# Reading a minibinder's interface with a carboxypeptidase regulatory-like domain

The target is a carboxypeptidase regulatory-like domain-containing protein from the unclassified Microgenomates group.

Target sequence: MVLTSDNRIVENAILEIRELSSGHPVRAMRTNKIGQFSITTPLKNSAYEIITEKEPLDFEPIRFTALGDIIPPIEIHANPLLN

Starting minibinder: SREELVDTLERRAREALRDVIPPSEYERLKRLKGIDFEPIEPPPARNWIVHGILLFKDGSSRPVEYVITV

This is the structural model for those sequences.
Amino acid sequence: MVLTSDNRIVENAILEIRELSSGHPVRAMRTNKIGQFSITTPLKNSAYEIITEKEPLDFEPIRFTALGDIIPPIEIHANPLLN
Amino acid sequence: SREELVDTLERRAREALRDVIPPSEYERLKRLKGIDFEPIEPPPARNWIVHGILLFKDGSSRPVEYVITV
Repeated sequence: MVLTSDNRIVENAILEIRELSSGHPVRAMRTNKIGQFSITTPLKNSAYEIITEKEPLDFEPIRFTALGDIIPPIEIHANPLLN
Repeated sequence: SREELVDTLERRAREALRDVIPPSEYERLKRLKGIDFEPIEPPPARNWIVHGILLFKDGSSRPVEYVITV
């Protein structure tokens, strides 16, 4: 789920998942009207990074490890609009 | 841009959908949802797997996977 820093839904955010070992993308998707995204098939066991984009918001990359077929729910929050 | 790429992938996925489902499903189909895209080759990838869920008018659903080219 993708949210603003004050927990508002971010619709139509773009996500790219990259495998850290190769640096190559493995999935791309868009958040729906309630800020949710899905990974419909398992990722191989590895370490990954999610890049999230929705102007003018700023997001830090999120890292996770895929172990077997279980991917926990991921909440992604935009950075505060400070600086 | 990533947004332009995903826009293109979504358009291609919807254009190709009727070619990959049996005709018996055309009238039952409500929408394709839960879409994500997986590149089949290293960057720059032209060939992508569409992963999605077909939602039918009766509330049933099934996964679908098919290849598109951009």

All structures here are predicted, and every verdict on binding is computed from them rather than measured.

## The binder's strands

Problem 1. The starting design is the template, meaning the best design so far. What does F37->I, in its first strand, do?

Solution. The mutation is predicted to impair binding severely. Binder F37 makes a backbone-to-backbone hydrogen bond with target A28, whereas the mutant has no reliable pose. Isoleucine could form the same bond, so the contacts leave this unexplained; perhaps the aromatic ring supports the strand's position.

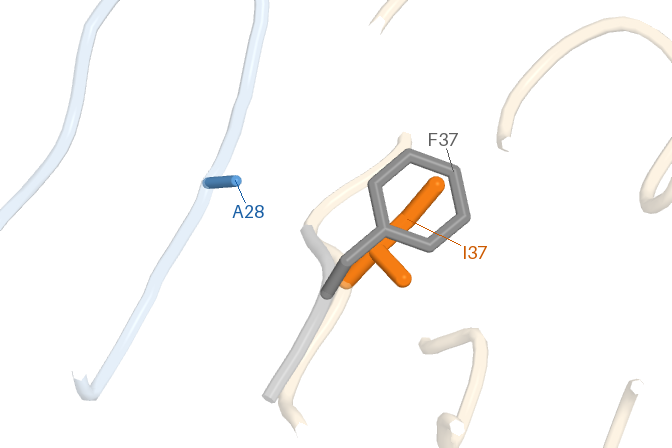
F37->I near target A28, with the old side chain gray, the new one orange and target residues blue. Only one of the repeated predictions is pictured each time, with dashes for its possible hydrogen bonds; the discussion ignores those that don't recur across predictions.

Problem 2. How does the binder fare with G34->V in the first strand and I68->V in the third?

Solution. The pair is predicted to improve binding, and this mutant becomes the template. Binder G34 grazes target S38 and T40, but neither new valine makes a lasting target contact. Elsewhere, binder D36 gains packing on target I39, binder W48 meets target A28, binder H51 moves from target T41 to T40, and binder P39 leaves target P25. The benefit may be indirect, since valine suits strands better than glycine, but neither mutation can be credited alone.

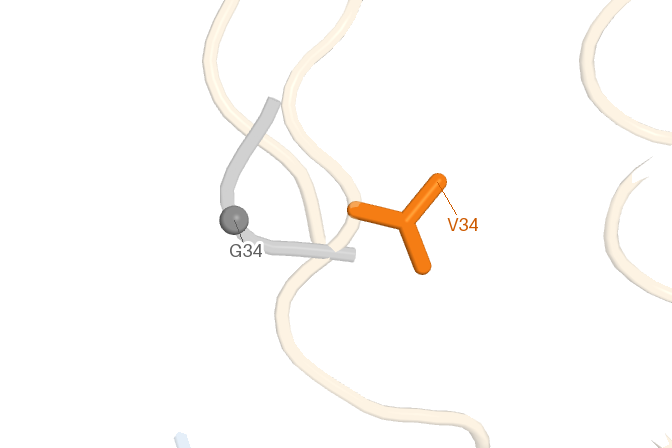
G34->V, with the old binder laid onto the new pose and no target residue near enough to draw.

Problem 3. What follows from I35->V in the first strand and P43->H in the loop after it?

Solution. Predicted binding is essentially unchanged, so the template stays. Either side chain at binder position 35 only brushes target M29, S38 and T40. Binder H43 keeps proline's packing on target H24 but loses P25, a contact that appears dispensable here.

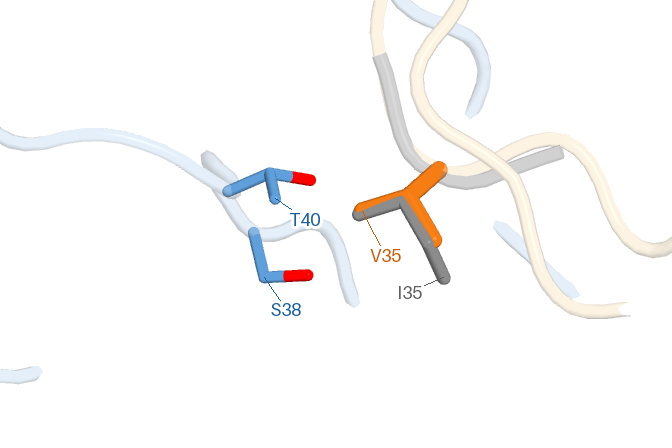
I35->V beside target S38 and T40.

Problem 4. What happens with E38->Y in the first strand and H51->L in the second?

Solution. Together they are predicted to impair binding greatly. Binder Y38 still lies against target R27 but cannot form glutamate's salt bridge. Binder L51 packs on target T40 as histidine does, while binder D36 loses its own bridge to R27 and its packing on target I39. Leaving R27 without these acidic partners is a plausible cause, though the mutations are not separated.

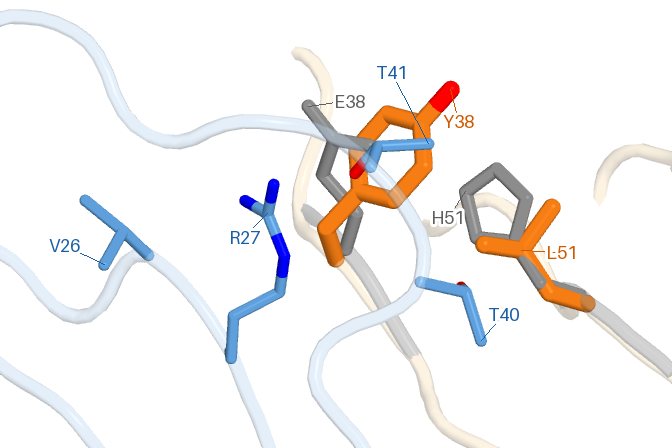
E38->Y and H51->L with target V26, R27, T40 and T41.

## Around target R27 and R30

Problem 5. How do D7->H in the helix and E38->H in the first strand affect the template?

Solution. A large impairment of binding is predicted. Binder D7 forms a salt bridge with target R30, which H7 hardly reaches. Binder H38 keeps the packing on target R27 but not the bridge. Binder E10 gains packing on R30, and binder W48 leaves target A28. Histidine is mostly neutral, so it is probably a poor partner for either arginine.

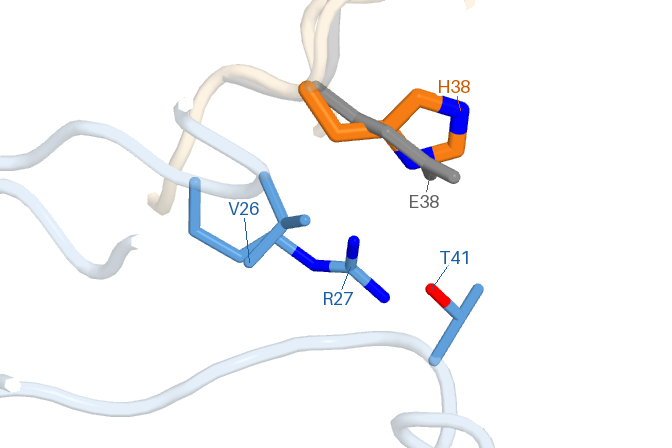
E38->H with target V26, R27 and T41.

Problem 6. What comes of E10->W in the helix together with E38->W?

Solution. This mutant is predicted to impair binding drastically, and no trustworthy pose emerges. In the template, binder E10 and E38 form salt bridges with target R30 and R27, respectively. Tryptophan removes the charge and adds bulk, and either effect, at either position, could be responsible.

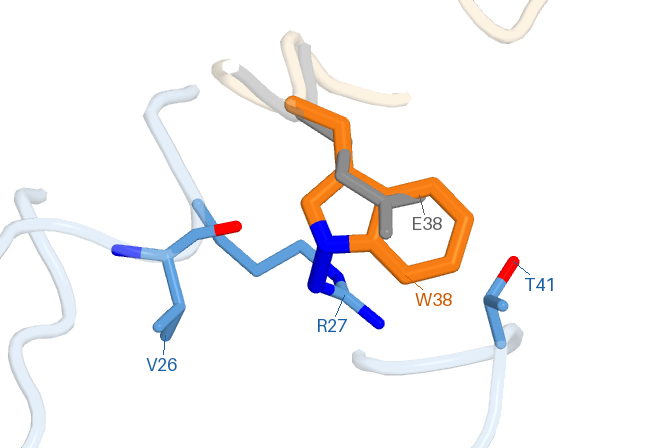
E38->W with target V26, R27 and T41.

Problem 7. What does E10->R do alone?

Solution. The charge reversal is predicted to impair binding. Binder E10's salt bridge with target R30 gives way to a close approach of positive charges. Binder E3 picks up a bridge to R30, apparently without making up the loss. This suggests that position 10 needs an acid.

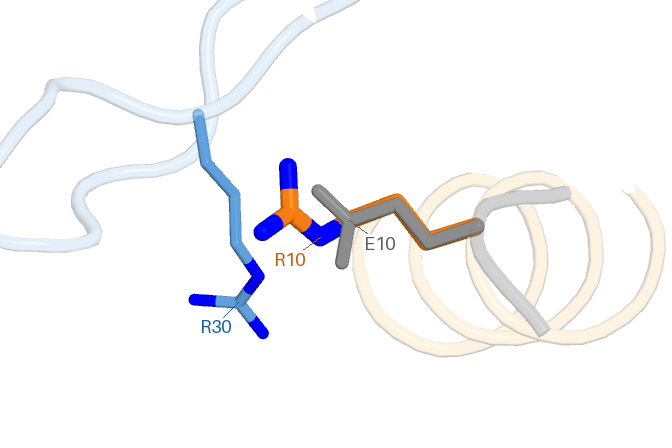
E10->R beside target R30.

Problem 8. How does D36->E, in the first strand, compare with the template?

Solution. It is predicted to leave binding much as it is, and is not carried forward. Like aspartate, binder E36 forms a salt bridge with target R27, packs on M29 and I39, and hydrogen-bonds to T40, including its backbone. It adds packing on target T40 and a bond to the T41 backbone, while binder H51 loses T40. Either acid seems to fit.

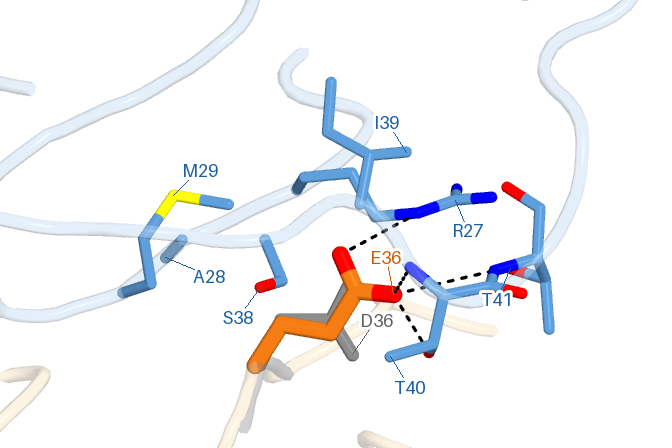
D36->E among target R27, A28, M29, S38, I39, T40 and T41.

## The first strand and the helix's N-terminal end

Problem 9. What is the effect of the neighboring mutations E38->I and P39->I?

Solution. They are predicted to impair binding sharply. Binder I38 packs on target R27 without a salt bridge, and binder D36 loses target I39. Binder I39 keeps proline's packing on target V26 and adds P25. It also forms a backbone hydrogen bond with V26, having the amide hydrogen that proline lacks. These gains may be outweighed by the lost charge, the lost rigidity or both.

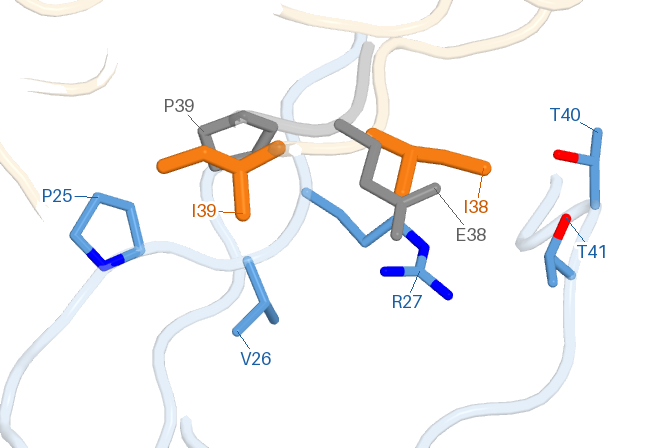
E38->I and P39->I with target P25, V26, R27, T40 and T41.

Problem 10. What results from pairing R2->Y, at the start of the helix, with I35->V?

Solution. The prediction is that binding is badly impaired. Binder R2 packs on target E16, I51 and E53 and forms salt bridges with the glutamates. Tyrosine keeps the packing but offers only a hydrogen bond to E16, and binder W48 leaves target A28. Binder V35 remains marginal and was tolerated alongside P43->H, so the missing positive charge is the likelier cause.

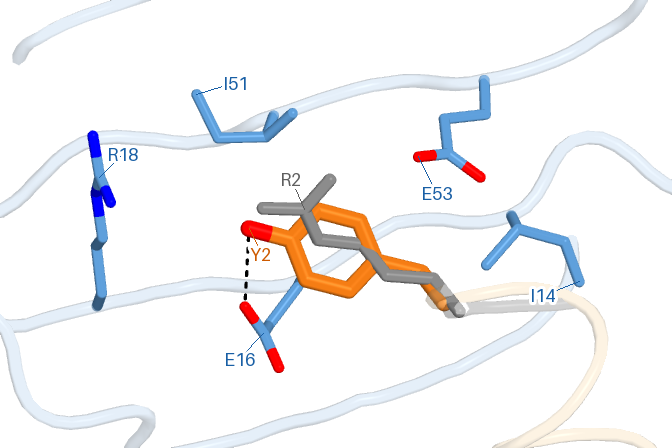
R2->Y with target I14, E16, R18, I51 and E53.

Problem 11. How does a mutant carrying E38->D and P39->Y fare?

Solution. It is predicted to impair binding. Binder D38 retains both the packing and the salt bridge with target R27. Binder Y39 keeps target V26, adding a backbone hydrogen bond to it and packing on P25, while binder W48 reaches R27. The contacts look richer and do not account for the decline.

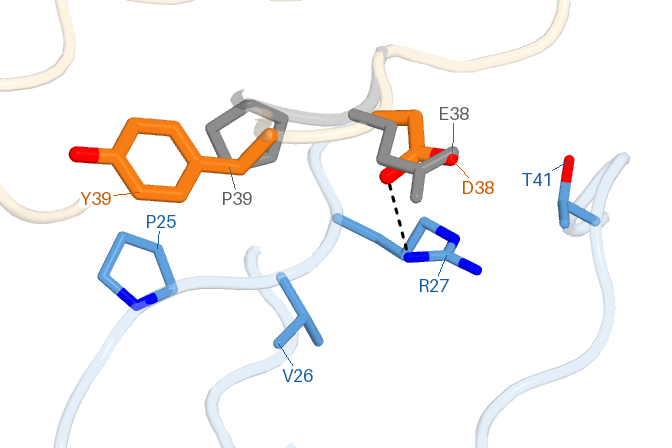
E38->D and P39->Y with target P25, V26, R27 and T41.

Problem 12. And E38->D by itself?

Solution. This too is predicted to impair binding. Binder D38 makes the same kinds of contact with target R27 as glutamate, so its shorter reach may give poorer geometry. The mutation could explain the previous result without any cost from P39->Y.

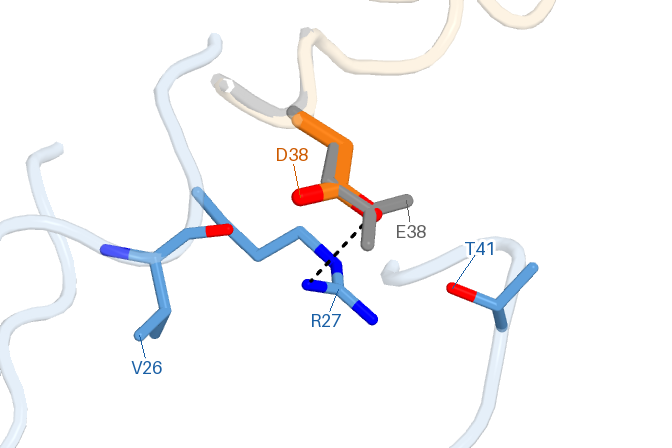
E38->D with target V26, R27 and T41.

Problem 13. What do E3->R in the helix and H51->R in the second strand do together?

Solution. They are predicted to improve binding, making this mutant the template. Binder R3 keeps glutamate's packing on target I14 and adds a hydrogen bond to the N12 backbone. Binder R51 extends histidine's packing from target T40 to T41. Binder P39 regains target P25, while binder D36 and W48 lose target I39 and A28, respectively. Arginine's reach may outweigh the like charges now close together, binder R3 by target R30 and binder R51 by target R27. Each mutation's share is unknown.

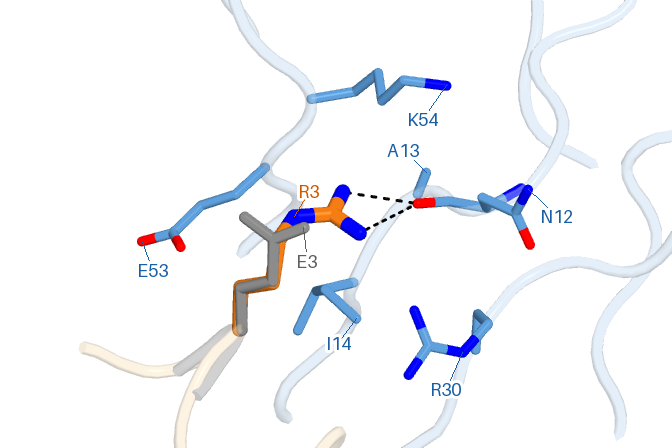
E3->R with target N12, A13, I14, R30, E53 and K54.

Problem 14. How does the template respond to R2->H and P39->L?

Solution. Binding is predicted to be heavily impaired. Like tyrosine, binder H2 keeps the packing and hydrogen-bonds to target E16, but gives up the salt bridges to E16 and E53. Binder L39 gains a backbone bond with target V26 and loses P25. Among other shifts, binder R3 loses its bond to target N12. The result fits a need for charge at position 2, though leucine may contribute.

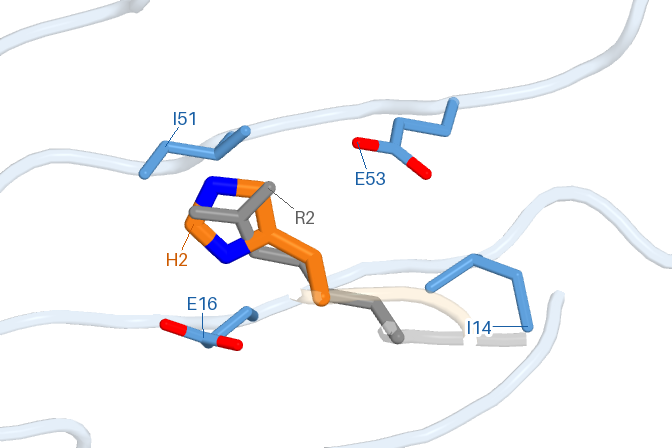
R2->H with target I14, E16, I51 and E53.

Problem 15. What does P39->W do alone?

Solution. It is predicted to impair binding markedly. Binder W39 adds target H24 to proline's packing on P25 and V26, and forms the backbone bond with V26. However, binder P43 loses target P25, binder R3 loses target N12, and binder R2 approaches the like-charged target R18. The large ring may shift the whole binder, offsetting its local gains.

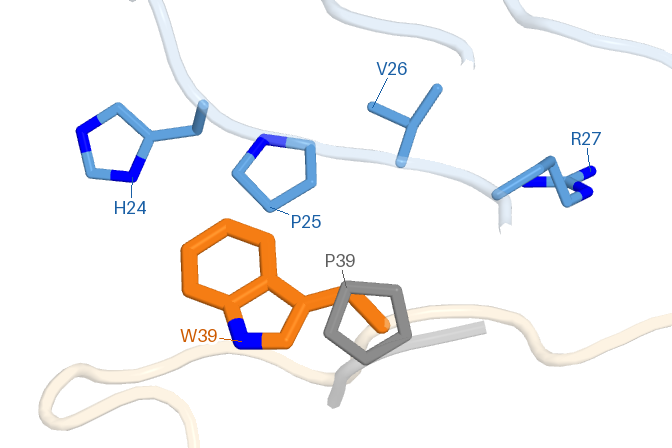
P39->W with target H24, P25, V26 and R27.

## The near end of the first strand

Problem 16. What is the consequence of K33->E?

Solution. No appreciable change in binding is predicted, and the template is retained. Neither side chain at binder position 33 holds a contact with the target, which probably explains why reversing the charge matters so little.

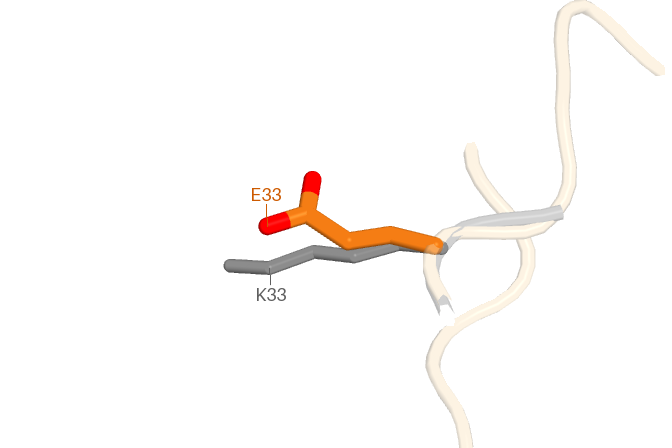
K33->E, with no target residue near enough to draw.

Problem 17. What about I35->L?

Solution. Leucine is predicted to improve binding, and the mutant becomes the template. Binder I35 packs on target T40, whereas L35 packs on both S38 and T40. Leucine branches farther from the backbone, which may let the same volume fit this surface better.

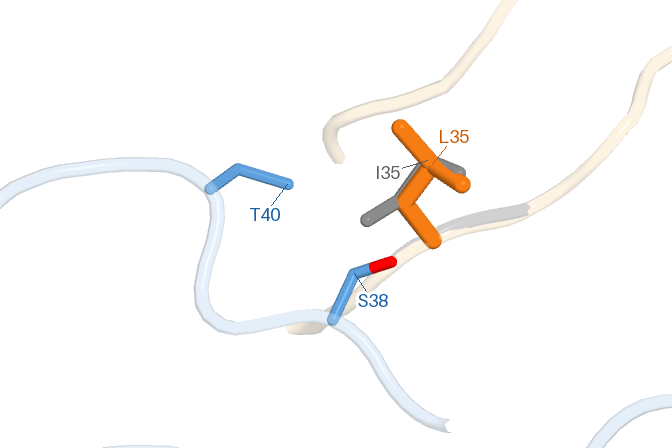
I35->L beside target S38 and T40.

## What the target wants from a binder

The best design carries E3->R, G34->V, I35->L, H51->R and I68->V. It is predicted to improve binding greatly over the start, with a confidently modelled interface.

Final minibinder: SRRELVDTLERRAREALRDVIPPSEYERLKRLKVLDFEPIEPPPARNWIVRGILLFKDGSSRPVEYVVTV

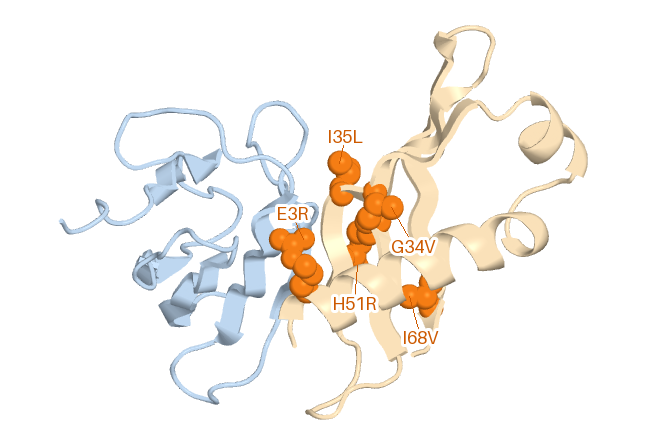
The final complex, with the target pale blue, the binder pale orange and side chains that differ from the start as orange spheres.

The predictions favor matched charges. On the binder's helix, R2 pairs with target E16 and E53, while D7 and E10 pair with target R30. On its first strand, D36 and E38 pair with target R27. Position 36 accepts either acid, but position 38 prefers glutamate.

Around these charges, the models favor binder F37 bonded through its backbone to target A28, binder P39 on target V26, and binder L35 on target S38 and T40. Binder V6 rests on target I14. Arginines at binder positions 3 and 51 are favored as a pair, as are valines at 34 and 68, while positions 33 and 43 appear tolerant.

The predictions argue against neutral replacements at binder positions 2 and 38 and perhaps 7, a positive charge at 10, isoleucine at 37 and tryptophan at 39. Extra contacts alone are a poor guide: every replacement of binder P39 gains a backbone hydrogen bond, yet none of those mutants is predicted to improve binding.